User: The target is a RelE/StbE family addiction module toxin from Enterococcus: MLNYRTTKRFDKDVKKLIKQGKPLEKLQTAMDLLINEEELGQEYKLHPLEPKNQIPKRWDMHIGGQSSDWVVIFYYEFEKNTIIFERTGSHSELFK
The starting binder is a nanobody: QVQLVESGGGLVQPGGSLRLSCAASGFTFILRAMNWVRQPPGKGLEWVSDISLDGFDTTYVDSVEGRFTIIRDNDKKMVYLQMTSLKTEDTAVYYCAKDSVGEPLSGLDHEGQGTQVTVSS

Computed backbone of the complex, before any changes:
């Protein structure tokens, strides 16, 4: 089980998702899987975020199913046994 | 269904301490900023404190800063308010509330009965 933090940008992203009526249970489920270090199903499409040489290394996880554009961006601080949730929302909005 | 259940209030002398608890259920707790608000006798609600999703960012109304501490336990779905150096003007019914941190009291979303804090000699 990891400790976790959320950035101020993540918190703002979540407020936006609430106003959009997004199903927050899906986001909580995905975060719980990561925090508890459980195996992720292939539908999450977990992969390193480009550019892969970022420090710290960023990860991209898709939530809401195969056709969903909804992602969570996160990274680890391994010395603190901690996952940091950095961004969430529509992939097209986060990376335009 | 959303439930917020406050407890831990009581009668205390000025200068005393209390710890309020709020048990949350029925919503995505770790994804909601949480608040304490209070209603003094014969007055409207006033915002007291808030805490960010991960519990690391806290803010307070000026009159309680340095005396009150908001804490959350996301595993247990609990919010606490540690109150010290209590004053008679802290007498109120205290509620916890989800959301509305970016919207002042107009969007306040408290669901519980609250817990009475009375500070009196």
């Amino acid at each position: 089980m990891l400790n976790y933090r959320t950035t101020k940008r993540f918190d703002k992203d979540v407020k936006k998702l609430i106003k959009q009526g997004k199903p927050l249970e899906k986001l909580q489920t995905a975060m719980d899987l990561l925090i508890n270090e459980e195996e992720l199903g292939q539908e999450y499409k977990l992969h390193p975020l480009e550019p892969k040489n970022q420090i710290p290394k960023r990860w991209d996880m898709h939530i809401g199913g195969q056709s969903s554009d909804w992602v969570v961006i996160f990274y680890y601080e391994f010395e603190k046994n901690t996952i940091i949730f950095e961004r969430t929302g529509s992939h097209s909005e986060l990376f335009k | 269904q959303v439930q917020l259940v406050e407890s831990g209030g009581g009668l205390v002398q000025p200068g005393g301490s209390l710890r309020l608890s709020c048990a949350a259920s029925g919503f995505t707790f770790i994804l909601r900023a949480m608040n304490w608000v209070r209603q003094p006798p014969g007055k409207g609600l006033e915002w007291v404190s808030d805490i960010s999703l991960d519990g690391f960012d806290t803010t307070y109304v000026d009159s309680v800063e340095g005396r009150f501490t908001i804490i959350r336990d996301n595993d247990k779905k609990m919010v606490y308010l540690q109150m010290t150096s209590l004053k008679t003007e802290d007498t109120a019914v205290y509620y916890c509330a989800k959301d509305s941190v970016g919207e002042p009291l107009s969007g306040l979303d408290h669901e519980g009965q609250g817990t009475q804090v009375t500070v009196s000699s």
Where do they meet?

Model: Every structure and outcome here is computed, and none is measured. Numbering runs sequentially along each chain, not by an antibody scheme.

The site spans helices and a neighbouring strand. From the binder's first loop, CDR1, Thr28, Ile30, Leu31 and Arg32 meet a helical surface that includes target Ile18, Leu24 and Gln28. In CDR2, Leu53 lies against target Phe10, Asp11 and Val14. Binder Asp54, Phe56 and framework Asn74 meet the target strand from Tyr4 to Thr6. Each variant is made from, and compared with, the best design so far, called the reference.

User: What does D54Q do in CDR2?

Model: It is predicted to weaken binding greatly. Binder Asp54 rests against target Arg5 and Thr6, forming a salt bridge with the arginine and a hydrogen bond to the threonine's backbone. With glutamine, the nanobody has no reliable placement. Glutamine is longer and neutral, so the aspartate's charge, its short reach or both probably matter.

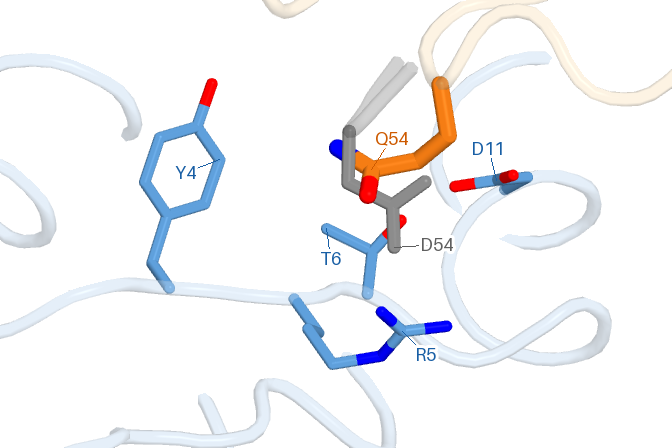
D54Q is shown with the old side chain gray, the new one orange, and target Tyr4, Arg5, Thr6 and Asp11 blue. In every panel, a dashed line is a polar contact in that particular model; the text follows the consensus of the predictions, so the two can differ.

User: What about T28I, D54Y and V101E together?

Model: Predicted binding is much weaker. In the reference, binder Thr28 touches target Leu24, Glu25 and Gln28, while Val101 in CDR3 has no stable partner. The variant's contacts are uncertain. Losing the salt bridge to target Arg5 could be enough, but the other swaps may contribute.

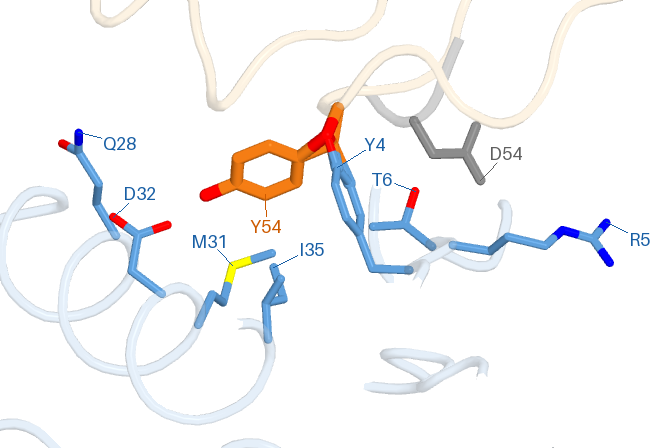
D54Y is shown with target residues including Tyr4, Arg5 and Thr6.

User: And S52F, D54R and D99N?

Model: These are predicted to weaken binding sharply, leaving no trustworthy bound arrangement. Beforehand, binder Ser52 only grazes target Asp11, and binder Asp99 grazes target Ile18. Arginine at 54 would put a positive charge beside target Arg5, and phenylalanine might crowd the loop, though neither effect is isolated.

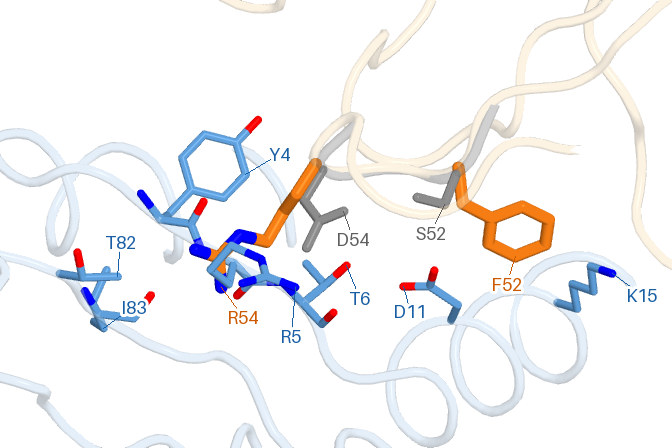
D54R and S52F are laid onto the reference pose, with target Arg5, Thr6, Asp11 and Lys15 among the residues drawn.

User: How does R32S fare in CDR1?

Model: The swap is predicted to weaken binding. Binder Arg32 leans on target Ile18, whereas serine keeps no lasting contact. Arginine's long carbon stem probably covers that nonpolar side chain, and serine seems too short to do so.

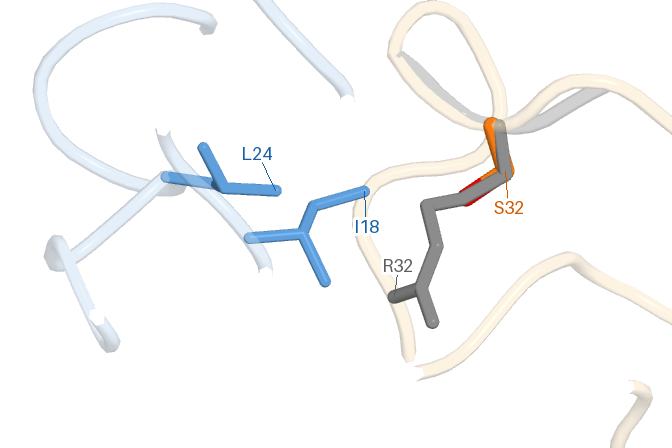
R32S is shown beside target Ile18 and Leu24.

User: What happens next door with L31R?

Model: Binding is expected to be far weaker. Binder Leu31 nestles among target Val14, Leu24, Leu27, Gln28 and Met31, and the arginine variant cannot be placed with confidence. This patch is mostly hydrophobic, so burying a long, charged side chain there is probably costly.

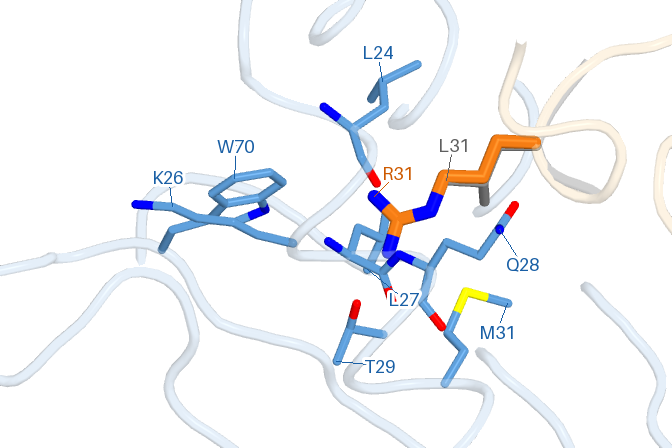
L31R is laid onto the reference pose near target Leu24, Leu27, Gln28 and Met31.

User: And I30M?

Model: It is predicted to strengthen binding, and this variant becomes the reference. Binder Ile30 touches only target Gln28, while methionine keeps that contact and also reaches target Tyr4. Its longer, unbranched chain apparently spans the space between helix and strand, and its sulfur-containing end is generally well suited to aromatic rings.

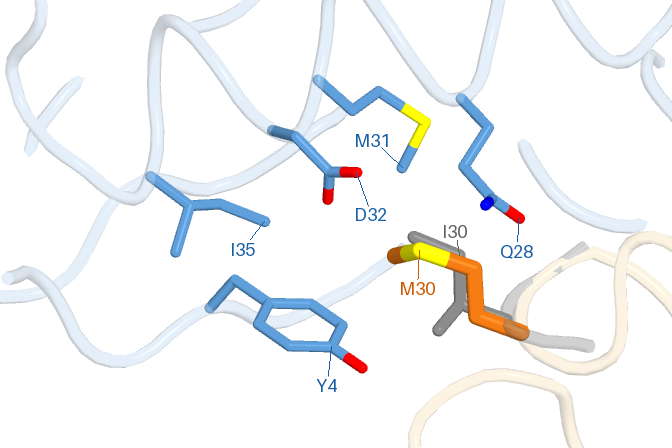
I30M is shown with target Tyr4, Gln28, Met31, Asp32 and Ile35.

User: What do T28N and V101G do?

Model: Together they strengthen predicted binding, and both carry forward. Binder Asn28 gives up threonine's contact with target Glu25, stays against target Leu24 and Gln28, and adds a hydrogen bond to Gln28. Where binder Val101 brushes target Lys15, Gly101 makes a backbone hydrogen bond to target Lys19. Binder Leu53 also gains a backbone hydrogen bond to target Asp11. Glycine may help CDR3 settle, but the gain cannot be assigned to either swap.

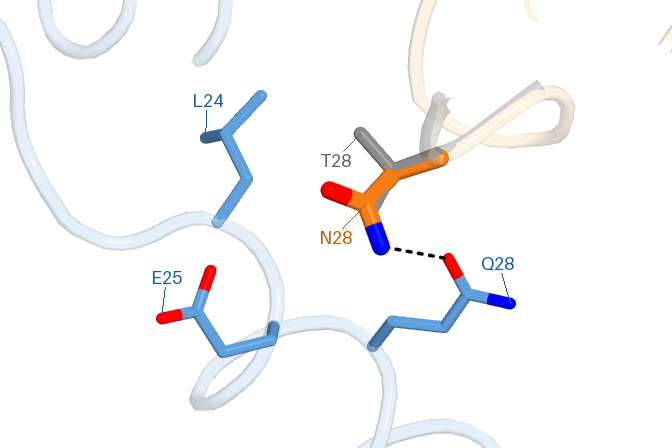
T28N is shown with target Leu24, Glu25 and Gln28.

User: How about L53A in CDR2?

Model: That is predicted to weaken binding severely. Besides its backbone bond, binder Leu53 fits against target Phe10, Asp11 and Val14. With alanine, no dependable complex emerges. Alanine offers the same backbone groups, so the likely cause is lost hydrophobic bulk.

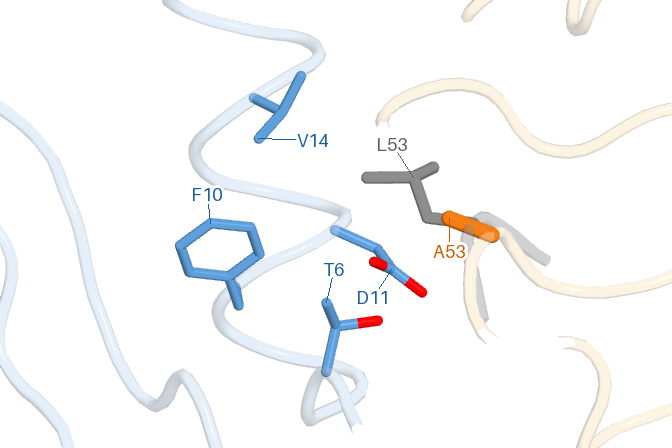
L53A is shown with target Thr6, Phe10, Asp11 and Val14.

User: What does R32Y do?

Model: It is predicted to strengthen binding and joins the reference. Binder Tyr32 keeps the arginine's contact with target Ile18 and adds target Leu24. A broad, uncharged ring plausibly covers these nonpolar side chains better, which also fits the loss with little serine.

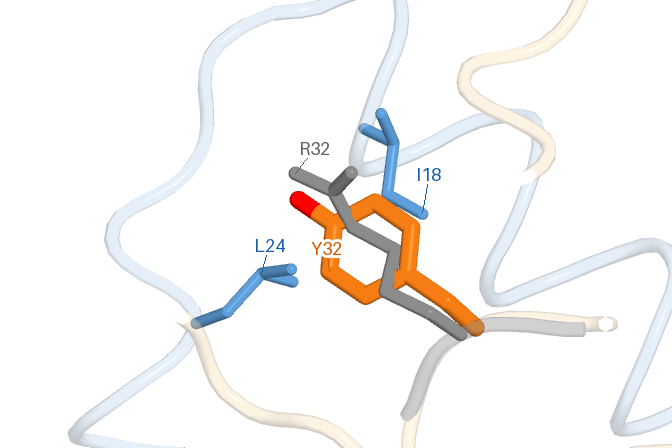
R32Y is shown beside target Ile18 and Leu24.

User: And M30N with L53N?

Model: Modelled binding weakens greatly, and the nanobody's position becomes uncertain. Binder Met30 normally meets target Tyr4 and Gln28, and binder Leu53 covers the patch around target Phe10. Short, polar asparagine probably suits neither surface, though the two effects cannot be separated.

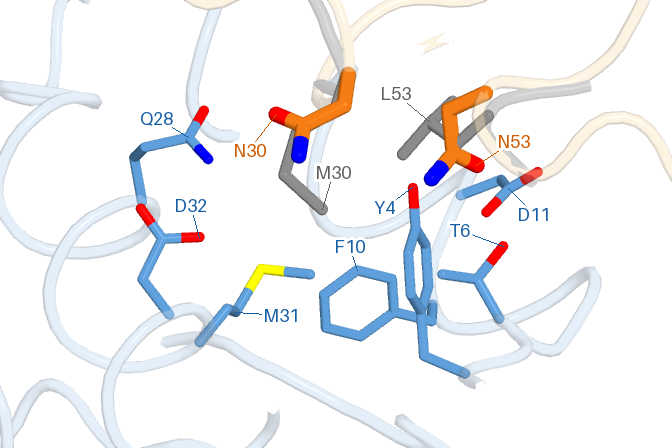
L53N and M30N are laid onto the reference pose near target Tyr4, Phe10, Asp11 and Gln28.

User: What about N28D and Y32T?

Model: The pair is predicted to weaken binding substantially. In the current reference, binder Asn28 touches target Leu24 and Gln28, though without its earlier hydrogen bond, and aspartate retains only Leu24. Binder Thr32 loses the tyrosine's hold on target Ile18 and Leu24. The missing ring may matter, as may a new negative charge near target Glu25.

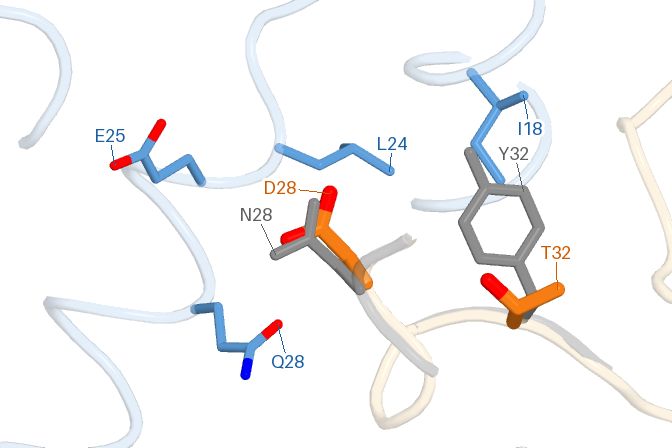
N28D and Y32T are shown with target Ile18, Leu24, Glu25 and Gln28.

User: How do N28W, M30L and L53N fare?

Model: They are predicted to weaken binding markedly. No convincing pose remains to show what becomes of the contacts around target Gln28, Tyr4 and Phe10. Both variants containing L53N fare badly, which casts suspicion on it, but bulky tryptophan or branched leucine in CDR1 could add to the loss.

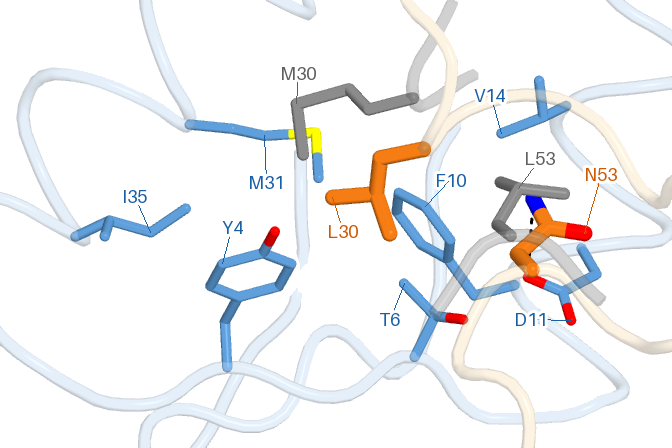
M30L and L53N are shown with target residues including Tyr4, Phe10, Val14 and Met31.

User: And M30I with L53F?

Model: Computed binding is much weaker. Back as isoleucine, binder residue 30 keeps target Gln28 but loses target Tyr4. Binder Phe53 keeps leucine's neighbours and adds target Thr6, yet loses the backbone hydrogen bond to target Asp11. Undoing I30M probably costs something, and the larger ring may displace CDR2, so extra contact need not mean a better fit.

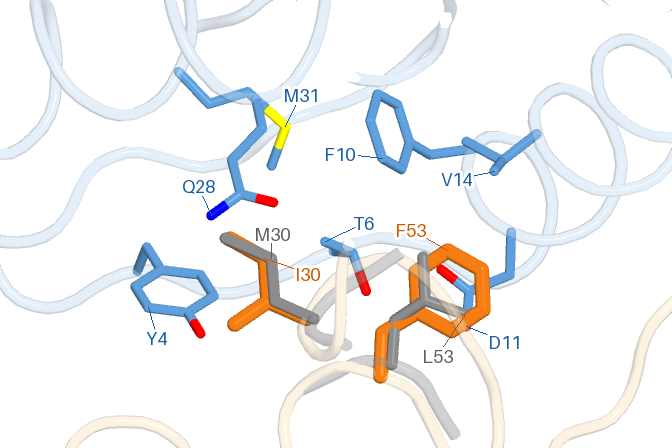
L53F and M30I are shown with target Tyr4, Thr6, Phe10, Asp11 and Gln28 among others.

User: What do S100M and G101E do in CDR3?

Model: They are predicted to weaken binding. In this reference, binder Ser100 skims target Ile18 and Lys19, and binder Gly101 now only skims target Lys15 and Lys19. Methionine keeps a faint touch on Ile18, and glutamate on Lys19, with no salt bridge. Such marginal contacts do not explain the loss.

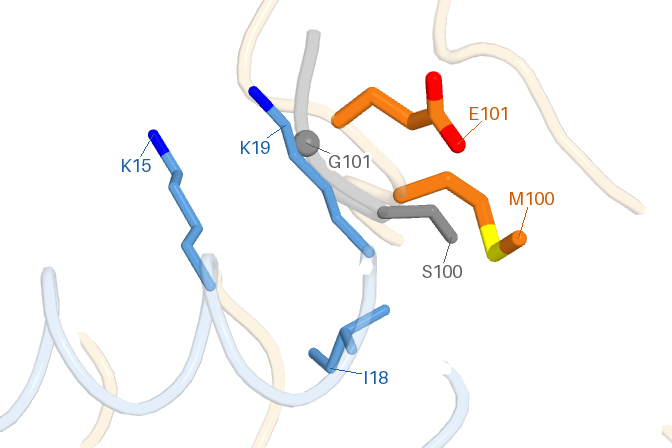
G101E and S100M are shown with target Lys15, Ile18 and Lys19.

User: And G101R alone?

Model: Predicted binding weakens. Binder Arg101 makes a backbone hydrogen bond to target Lys19 in place of glycine's glancing contacts, so the contacts do not account for the result. Positive charge near the target lysines, or reduced backbone freedom, might outweigh that bond.

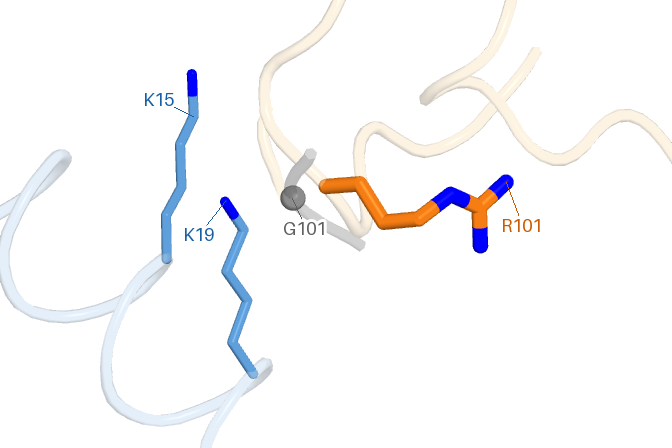
G101R is shown beside target Lys15 and Lys19.

User: What about N28T, A33I and P104G?

Model: This set is predicted to strengthen binding, and all three swaps enter the reference. Binder Thr28 regains target Glu25 while keeping target Leu24 and Gln28. Binder positions 33 and 104 make no persistent target contact before or after, but binder Asp99 now rests against target Lys15. The loops may be adjusting indirectly, and no single swap can take the credit.

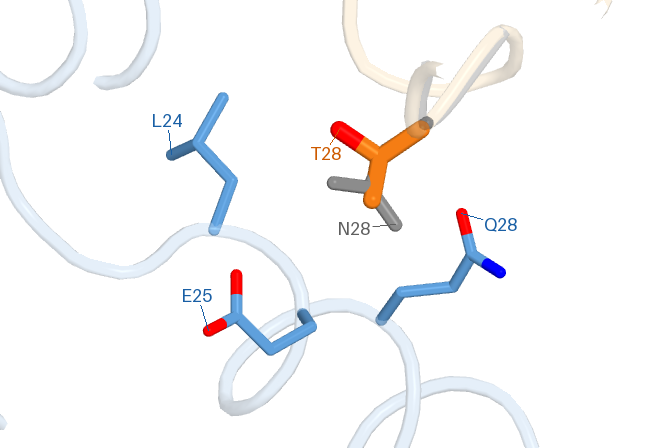
N28T is shown with target Leu24, Glu25 and Gln28.

User: How do L31Q, S100I and G101L fare?

Model: They are predicted to weaken binding greatly, with no reliable placement for the variant. In the reference, binder Leu31 sits against target Leu24, Leu27, Gln28 and Met31, while binder Ser100 and Gly101 make only light contact. A polar amide in that hydrophobic patch is a likely cause, echoing L31R, although the CDR3 swaps may also hurt.

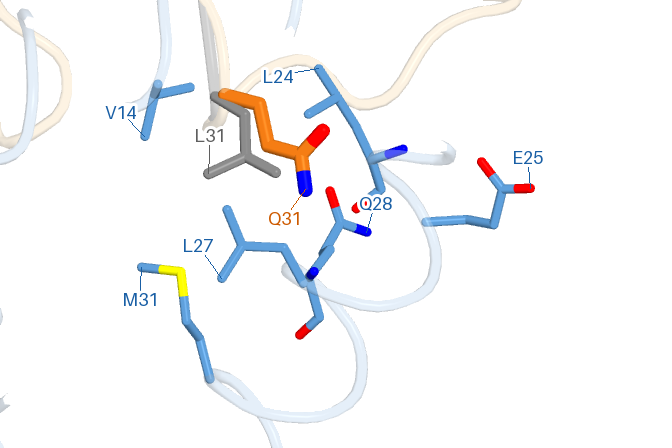
L31Q is laid onto the reference pose near target Val14, Leu24, Leu27, Gln28 and Met31.

User: Which design is best overall?

Model: It is the variant carrying I30M, R32Y, A33I, V101G and P104G, with position 28 back at threonine: QVQLVESGGGLVQPGGSLRLSCAASGFTFMLYIMNWVRQPPGKGLEWVSDISLDGFDTTYVDSVEGRFTIIRDNDKKMVYLQMTSLKTEDTAVYYCAKDSGGEGLSGLDHEGQGTQVTVSS

Its interface is modelled with confidence, and it is predicted to bind far more strongly than the start.

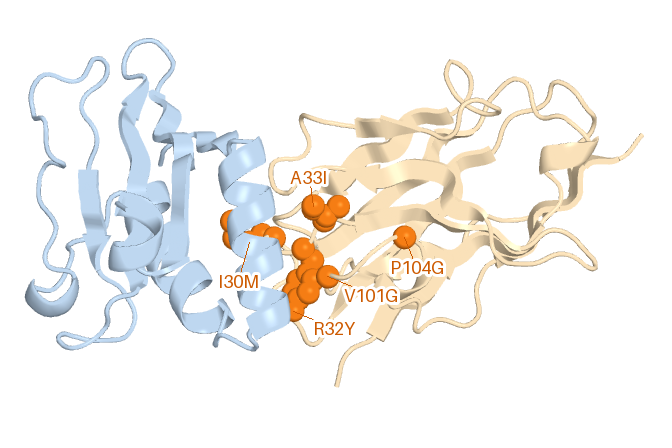
The whole final complex is shown with the target pale blue, the binder pale orange and the side chains that differ from the start as orange spheres.

User: What does this target want from a binder?

Model: The predictions favor hydrophobic cover on the helices and a polar anchor on the strand. Binder Leu31 fills the patch around target Leu27 and Met31, and binder Leu53 suits target Phe10 and Val14. Binder Asp54 supplies a short, acidic partner for target Arg5, flanked by binder Phe56 against that arginine and binder Asn74 hydrogen-bonded to target Tyr4.

Around these, they favor a flexible methionine at binder position 30 to reach target Tyr4, and an aromatic tyrosine at 32 to cover target Ile18 and Leu24. Threonine or asparagine serves at 28, and glycine is preferred at 101. Binder Ile33 and Gly104 are supported only as part of a combination, in a design where binder Asp99 forms a salt bridge with target Lys15.

They argue against replacing binder Asp54, putting charge at 31, shrinking 32 or 53, and placing arginine at 101. Polar amides at 30, 31 or 53 and a ring at 53 also look unfavorable, though that evidence comes only from combined swaps.